# Nanobody mutations against a DUF2185 domain-containing protein

The target was a DUF2185 domain-containing protein from Bacillota, possibly a single domain of it: MKFPFSDEPNTATIVCCHVLEKNEPILFASHDEDDGMWQFLCGHTHETDEARIISLLAAFEIDPSIGELKDMPCGYYATRESIEDHWIVNKIHSNEGDLNE

The starting binder was this nanobody, numbered sequentially along its chain: EVQLVESGGGVVQPGRSLRLSCAASGFTLSNYPIHWVRQAPGKGLEWIGNIDTGGGADYNPSLKSLVTISRDDSTNTLYLQMNSLRAEDTAIYYCARAKLRSVSSLGREYRNYWGKGTLVTVSS

Computed backbone of the complex, before any changes:
Amino acid sequence: MKFPFSDEPNTATIVCCHVLEKNEPILFASHDEDDGMWQFLCGHTHETDEARIISLLAAFEIDPSIGELKDMPCGYYATRESIEDHWIVNKIHSNEGDLNE
Amino acid sequence: EVQLVESGGGVVQPGRSLRLSCAASGFTLSNYPIHWVRQAPGKGLEWIGNIDTGGGADYNPSLKSLVTISRDDSTNTLYLQMNSLRAEDTAIYYCARAKLRSVSSLGREYRNYWGKGTLVTVSS
């Protein structure tokens, strides 16, 4: 697969250890308005020590279907129920809760 | 203000060991998970490992036999010990304070903090 994002391939990206180390599917994505980073997480509840930092290219190589989100602007997130489902994209609103603990 | 400053890089021969430091100011290291990452010339960022608030470390499985992460709370400094260095370990090494977003958590101010890195060159 050709890398589809307009971001640099080495853009810092957060994944959970479940995605990186346990082959859990990516079910949540966000494109952060404050720093331009991407996050790709499984469907579980997460603790702060479960974060890992990889390149956006490495995240794409784990699951190329995140490339469907290439045009998702900063300030948006996406969810899906399984890797076979389409992404549902929503705008992040500043007063809807915390992004991390 | 929050800062992370890496040091200890330099030129080292293959097979040797090297310890890198990450000095934190403006926050207490033991209150946040802190990561080591690296970038070799022409390559992407590679996660090395982290240390959690309780002092437990997790490592990239491909590197865990070669690296150790530790923290000195009295000096607010994080360390990366690297052993049996190889040419492929040539990279800029960074420490970082990262965030994690849960599926149900949205819309809060947060910051990621990175150092500017320290270069390690493994060369005969």

All structures and binding outcomes here were computed predictions, not measurements.

## The CDR3 loop and binder position 58

In round 1, with valine 103 changed to alanine and glycine 107 to isoleucine, affinity was predicted to decrease. Binder Val103 had rested against target Phe28, while binder Gly107 had only skimmed the target from Ile92 to Gly97. Alanine may have given up hydrophobic contact, or isoleucine may have restricted the loop, but the variant could not be placed reliably and neither mutation was tested alone. The starting design remained the parent, meaning the best design so far.

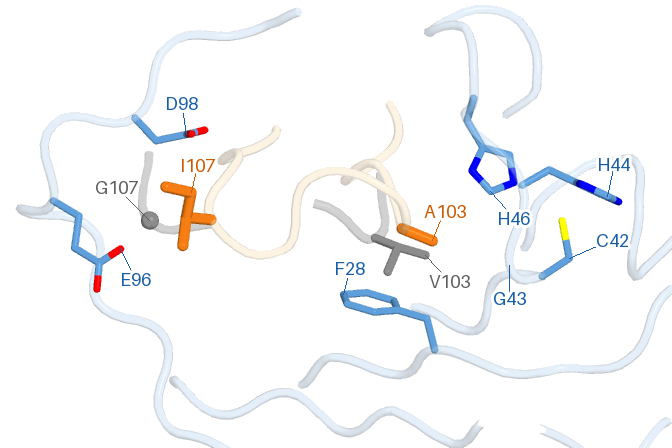
Valine 103 to alanine and glycine 107 to isoleucine near target Phe28, His46 and Glu96, with old side chains gray, new ones orange and target residues blue. Throughout, dashed lines are the polar contacts of just the one model drawn; the text goes by what most predictions agree on, which may be fewer bonds.

In round 2, our model estimated that leucine 100 to aspartate together with asparagine 112 to aspartate greatly diminished binding. Binder Leu100 had lain against target His46, Glu50 and Ala51, and binder Asn112 had hydrogen-bonded to target Asp35 and touched target Met37. No trustworthy structure emerged, but both mutations put negative charge at positions facing acidic residues, making repulsion a plausible cause. Both were discarded.

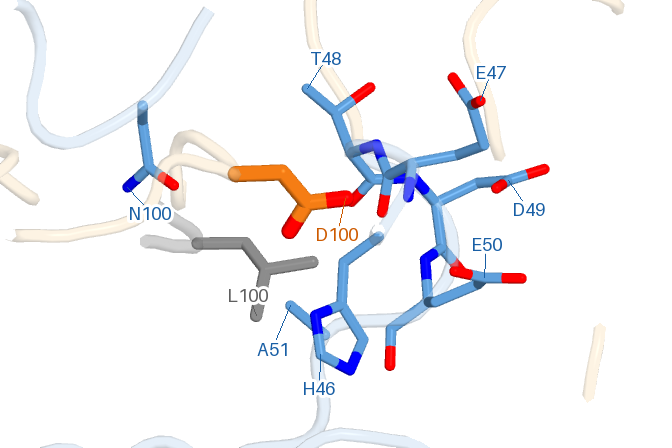
Leucine 100 to aspartate, laid onto the parent's pose, near target His46, Glu50 and Ala51.

With aspartate 58 changed to asparagine in round 3, the binder was predicted to hold the target about as firmly. This CDR2 residue had formed a salt bridge with target Arg52, which the neutral amide only grazed. A hydrogen bond from binder Gln39 to target Asn10 also disappeared. Apparently neither interaction was essential, and the parent was retained.

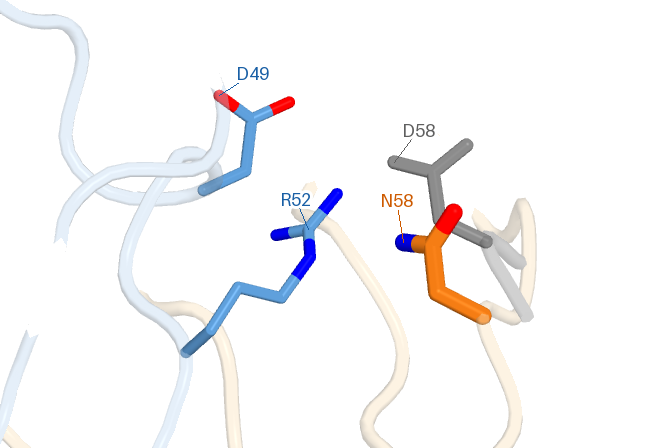
Aspartate 58 to asparagine beside target Asp49 and Arg52.

For serine 102 to tryptophan in round 4, the computed verdict was unfavorable. Binder Ser102, in CDR3, had made only marginal contact with target Leu99. The bulky indole may have been hard to accommodate, though the variant's pose was too uncertain to show this. Serine stayed.

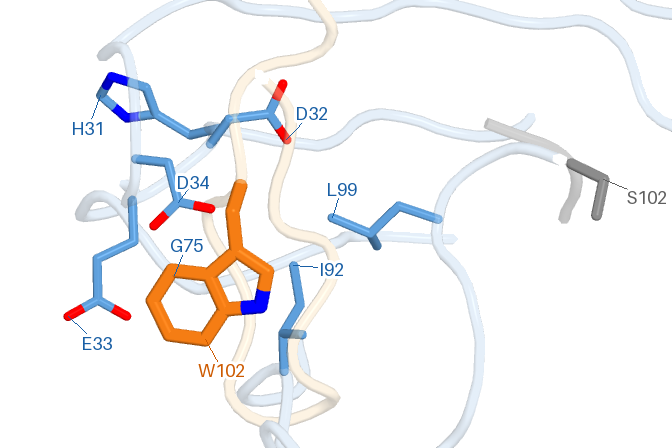
Serine 102 to tryptophan, laid onto the parent's pose, near target Asp32, Ile92 and Leu99.

Round 5 introduced aspartate 58 to tryptophan and serine 105 to phenylalanine, and the binder was now expected to bind less readily. Binder Asp58 had paired with target Arg52, and binder Ser105 had touched target Asp98. Large aromatic groups may have suited these charged surroundings poorly, but there was no dependable structure and the two effects could not be separated. Neither mutation was kept.

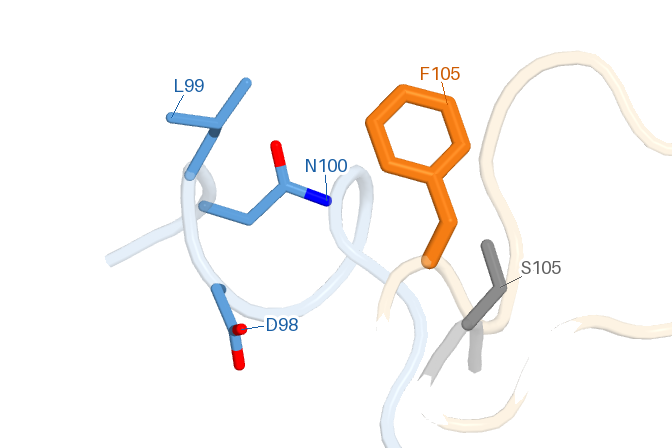
Serine 105 to phenylalanine near target Asp98, Leu99 and Asn100.

## CDR1 and the start of CDR3

In round 6, on changing proline 33 to threonine and alanine 98 to valine, affinity was predicted to increase. In CDR1, binder Thr33 preserved proline's contacts with target Thr48 and Asp49 and added a hydrogen bond to that Thr48. In CDR3, binder Val98 nestled against target Ile14 and Ile53, which alanine had scarcely reached.

The pose also shifted: binder Arg101 settled against target Gln39, while binder Gln39 and Leu45 lost their hydrogen bonds to target Asn10. A new polar bond and fuller hydrophobic packing were both plausible benefits, but this round could not divide the credit. The double mutant became the parent.

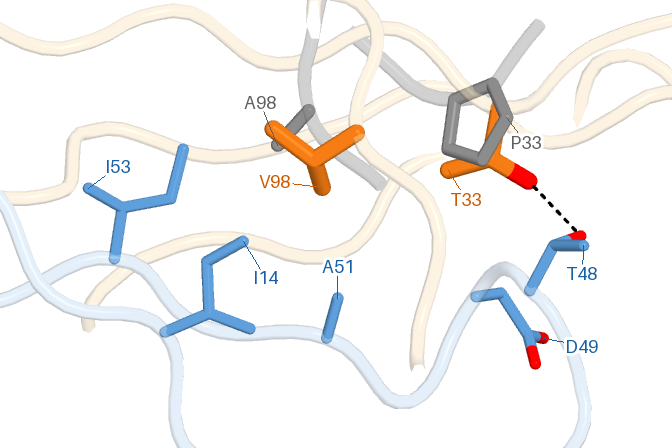
Proline 33 to threonine and alanine 98 to valine with target Ile14, Thr48, Asp49 and Ile53.

In round 7, our model estimated that arginine 101 to phenylalanine left binding essentially unchanged. Binder Arg101 had contacted target Phe28, Gln39 and Ile92 and formed a salt bridge with target Asp32. The ring instead met target Ser30, Tyr77 and Ile92, and the backbone hydrogen bond to target Gln39 survived. New packing may have offset the lost salt bridge and the lost contacts of binder Thr33 and Leu106 with target Thr48 and Tyr77, respectively. Arginine was retained.

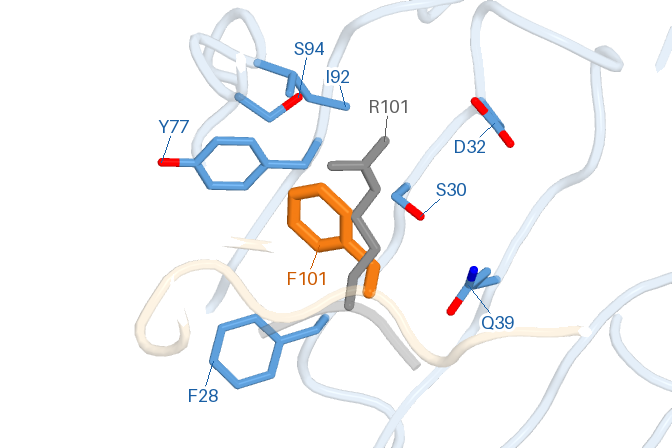
Arginine 101 to phenylalanine among target Phe28, Ser30, Asp32, Gln39, Tyr77 and Ile92.

With leucine 100 changed to isoleucine in round 8, the modelled binder held the target more firmly. Both side chains touched target Leu41, His46 and Ala51, but isoleucine exchanged target Glu50 for target Cys16. Binder Trp47 also gained contact with target Ile53. Isoleucine has the same size as leucine but branches nearer the backbone, so the gain probably came from a shape better matched to this largely nonpolar patch. Ile100 was carried forward.

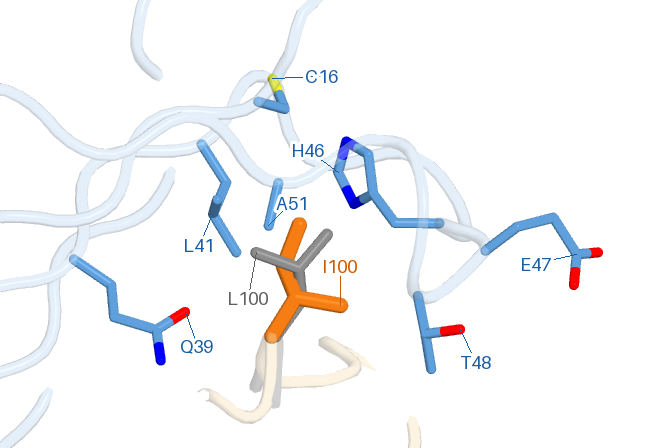
Leucine 100 to isoleucine among target Cys16, Leu41, His46 and Ala51.

For threonine 33 back to proline in round 9, the predicted verdict was unfavorable. Proline still lay against target Thr48 and Asp49, but it has neither a hydroxyl nor a backbone NH, and the hydrogen bond to target Thr48 vanished. This reversal isolated binder position 33 and indicated that threonine contributed in its own right, probably through that bond. Threonine stayed.

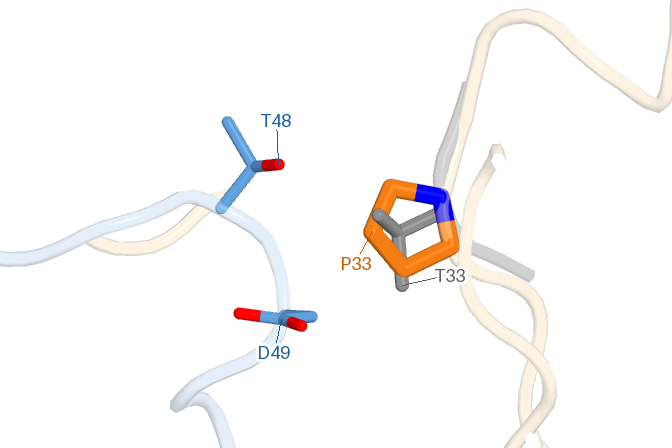
Threonine 33 to proline beside target Thr48 and Asp49.

## CDR2 and CDR3 near charged target residues

Round 10 changed asparagine 50 to arginine, and the binder was now predicted to bind far less readily. Binder Asn50, in CDR2, had hydrogen-bonded to the backbone of target Asp49. Arginine lost that bond and pressed against target Arg52, bringing two positive charges together. Binder Thr33 also lost its hold on target Thr48 and Asp49, suggesting that the added bulk and charge disrupted the neighboring loop's contacts too. The mutation was dropped.

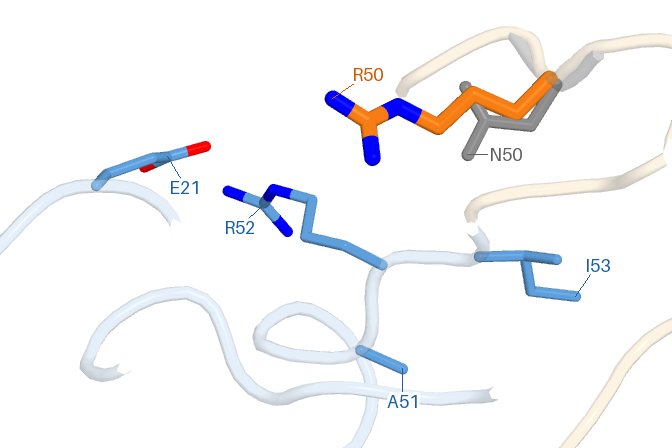
Asparagine 50 to arginine, with the old binder laid onto the new pose, near target Ala51, Arg52 and Ile53.

In round 11, on changing arginine 101 to histidine, affinity was expected to stay about level. Histidine kept the contacts with target Phe28 and Gln39, replaced the salt bridge with hydrogen bonds to target Ser30 and Asp32, and added a backbone bond to target His46. Binder Ile100 and Ser102 gained contacts as well, yet these additions brought no clear advantage and arginine stayed. All three residues tried at binder position 101 shared the backbone bond to target Gln39, which may have mattered more than the side chain.

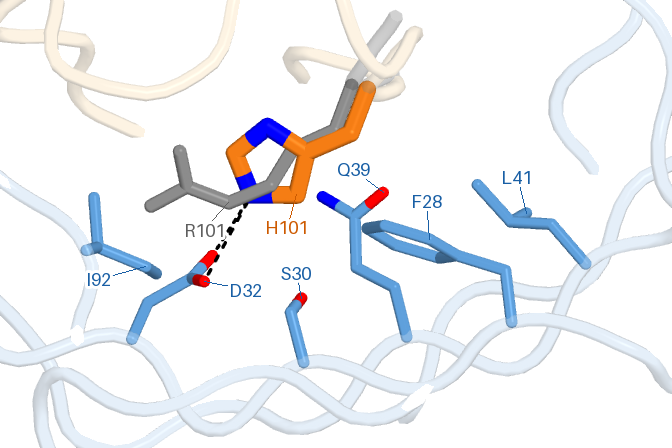
Arginine 101 to histidine among target Phe28, Ser30, Asp32 and Gln39.

In round 12, our model estimated that glutamate 109 to tyrosine diminished binding. Binder Glu109, in CDR3, had sat near the like charge of target Asp98, whereas tyrosine leaned on target Asn100. Removing a repulsion would ordinarily help, so the contacts did not explain this result. The parent was unchanged.

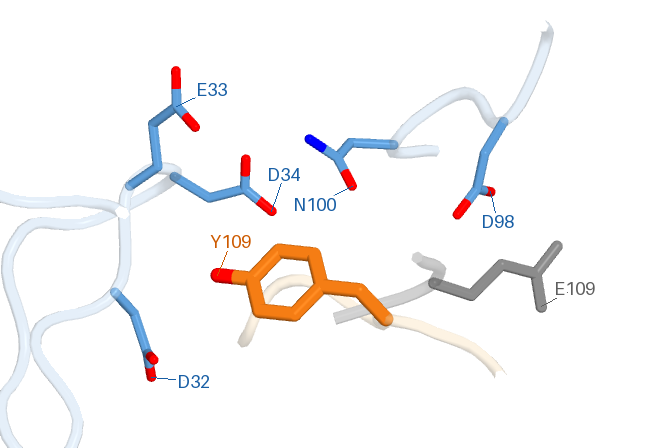
Glutamate 109 to tyrosine near target Asp34, Asp98 and Asn100.

## The loops around target Asp49

With aspartate 58 changed to asparagine in round 13, the binder was predicted to hold the target more firmly. In this parent, unlike that of round 3, binder Asp58 had no salt bridge to lose, and both old and new side chains only brushed target Asp49 and Arg52. Elsewhere, binder Leu45 gained contact with target Ile53, and binder Gly107 formed a backbone-to-backbone hydrogen bond with target Asn95.

Shedding an unpaired negative charge near an acidic surface may have helped, although the local contacts offered little evidence. Asn58 joined the parent, illustrating that a mutation's value can depend on its background.

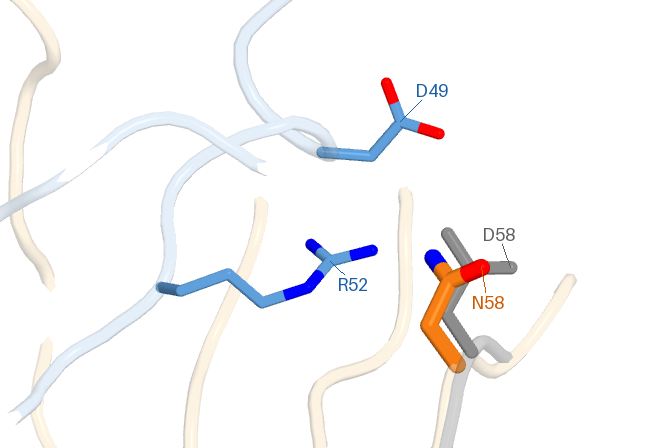
Aspartate 58 to asparagine with target Asp49 and Arg52.

For threonine 33 to proline combined with aspartate 52 to asparagine in round 14, the computed verdict was unfavorable. Binder Asn52, in CDR2, stayed against target Asp49 and removed a close pairing of negative charges, but proline again forfeited the hydrogen bond to target Thr48. Round 9 made proline the likelier cause, leaving asparagine's own effect unknown. The pair was discarded.

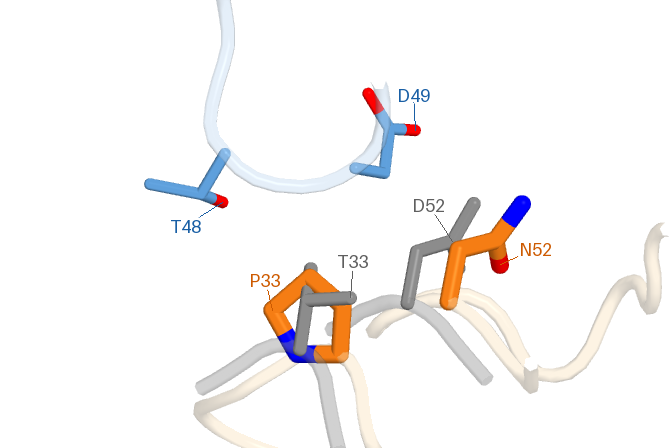
Threonine 33 to proline and aspartate 52 to asparagine beside target Thr48 and Asp49.

## Charged side chains of CDR3 and CDR2

Round 15 changed glutamate 109 to aspartate, and the binder was expected to bind much as before. Binder Glu109 had no consistent target contact in this parent, and the shorter acid merely grazed target Asn95. Binder Leu45 lost contact with target Ile53 and Ile54 at no evident cost. A charge-preserving swap at the periphery seemed to matter little, and glutamate stayed.

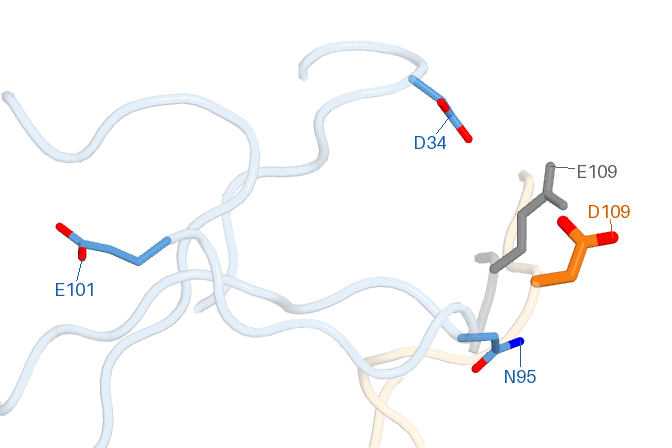
Glutamate 109 to aspartate near target Asp34, Asn95 and Glu101.

In round 16, on changing lysine 99 to arginine, affinity was predicted to stay about the same. Either residue at this CDR3 position made a backbone hydrogen bond to target Gln39. Exchanging one long, positive side chain for another presumably left that main-chain interaction undisturbed. Lysine was retained.

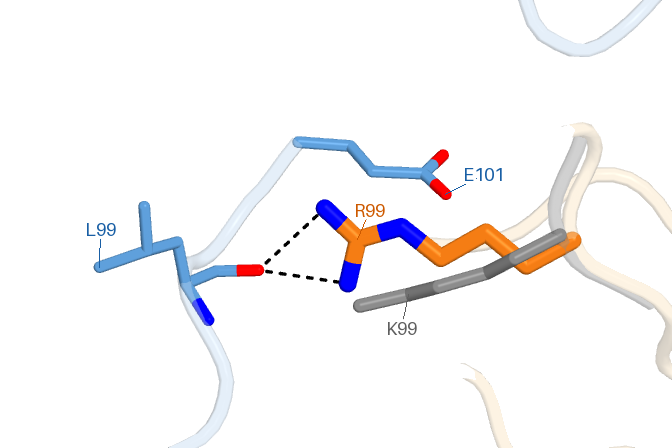
Lysine 99 to arginine with target Leu99 and Glu101.

In round 17, our model estimated that aspartate 52 to asparagine together with arginine 108 to aspartate boosted binding. Binder Asn52 hydrogen-bonded to target Asp49 where two acids had faced each other. That same target residue gained a hydrogen bond from binder Asn58 and closer contact with binder Asn50, while binder Trp114 lost contact with target Met37.

Binder position 108 had no stable partner before or after. The contacts therefore pointed toward Asn52, whose amide can donate a hydrogen bond to a carboxylate, but neither mutation was isolated and a longer-range effect of the charge reversal remained possible. Both were kept.

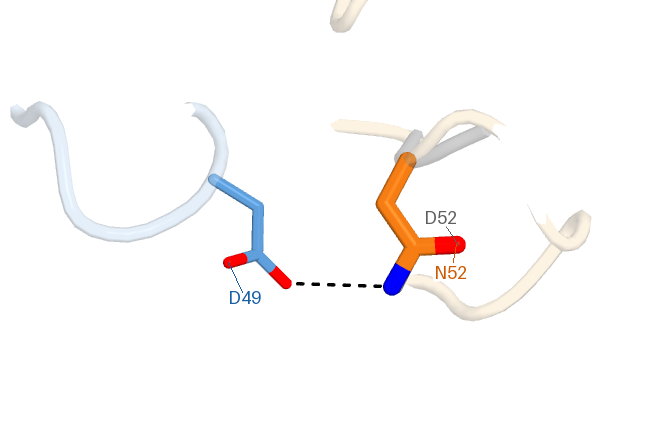
Aspartate 52 to asparagine beside target Asp49.

## The whole interface

The round 17 design was the best overall, with a confidently modelled interface and far better predicted binding than the start. It carried the new residues Thr33, Asn52, Asn58, Val98, Ile100 and Asp108.

Its sequence was: EVQLVESGGGVVQPGRSLRLSCAASGFTLSNYTIHWVRQAPGKGLEWIGNINTGGGANYNPSLKSLVTISRDDSTNTLYLQMNSLRAEDTAIYYCARVKIRSVSSLGDEYRNYWGKGTLVTVSS

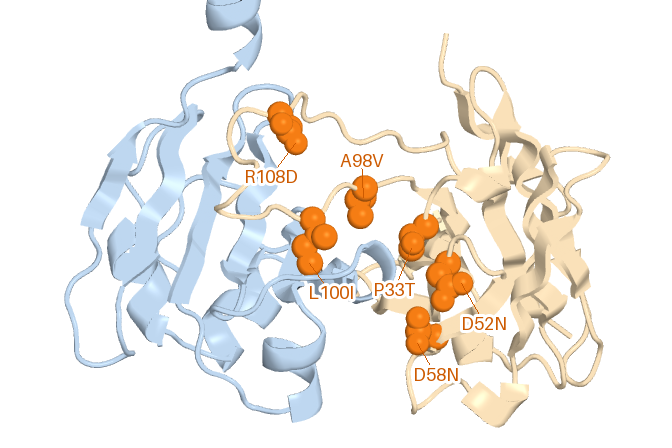
The final complex, with the target pale blue, the binder pale orange and side chains that differ from the start as orange spheres.

Around target Thr48 and Asp49, the predictions favored compact, neutral side chains able to form hydrogen bonds: threonine at binder position 33 and asparagines at 50, 52 and 58. On the nearby nonpolar surface they favored branched hydrophobic residues, with binder Ile100 against target Cys16, Leu41 and Ala51, and binder Val98, never tested alone, against target Ile14 and Ile53. Binder framework residues Val37, Trp47 and Trp114 also surrounded target Ile53, although they were never varied.

Binder positions 99 and 101 supplied backbone bonds to target Gln39 and tolerated the substitutions tried. The predictions argued against proline at binder position 33, arginine at 50 and the pair of aspartates at 100 and 112. They also disfavored large aromatic residues at 102, at 109, and at 58 and 105 together, as well as alanine at 103 combined with isoleucine at 107. Overall, they favored modest adjustments of shape and hydrogen bonding where the binder already met the target.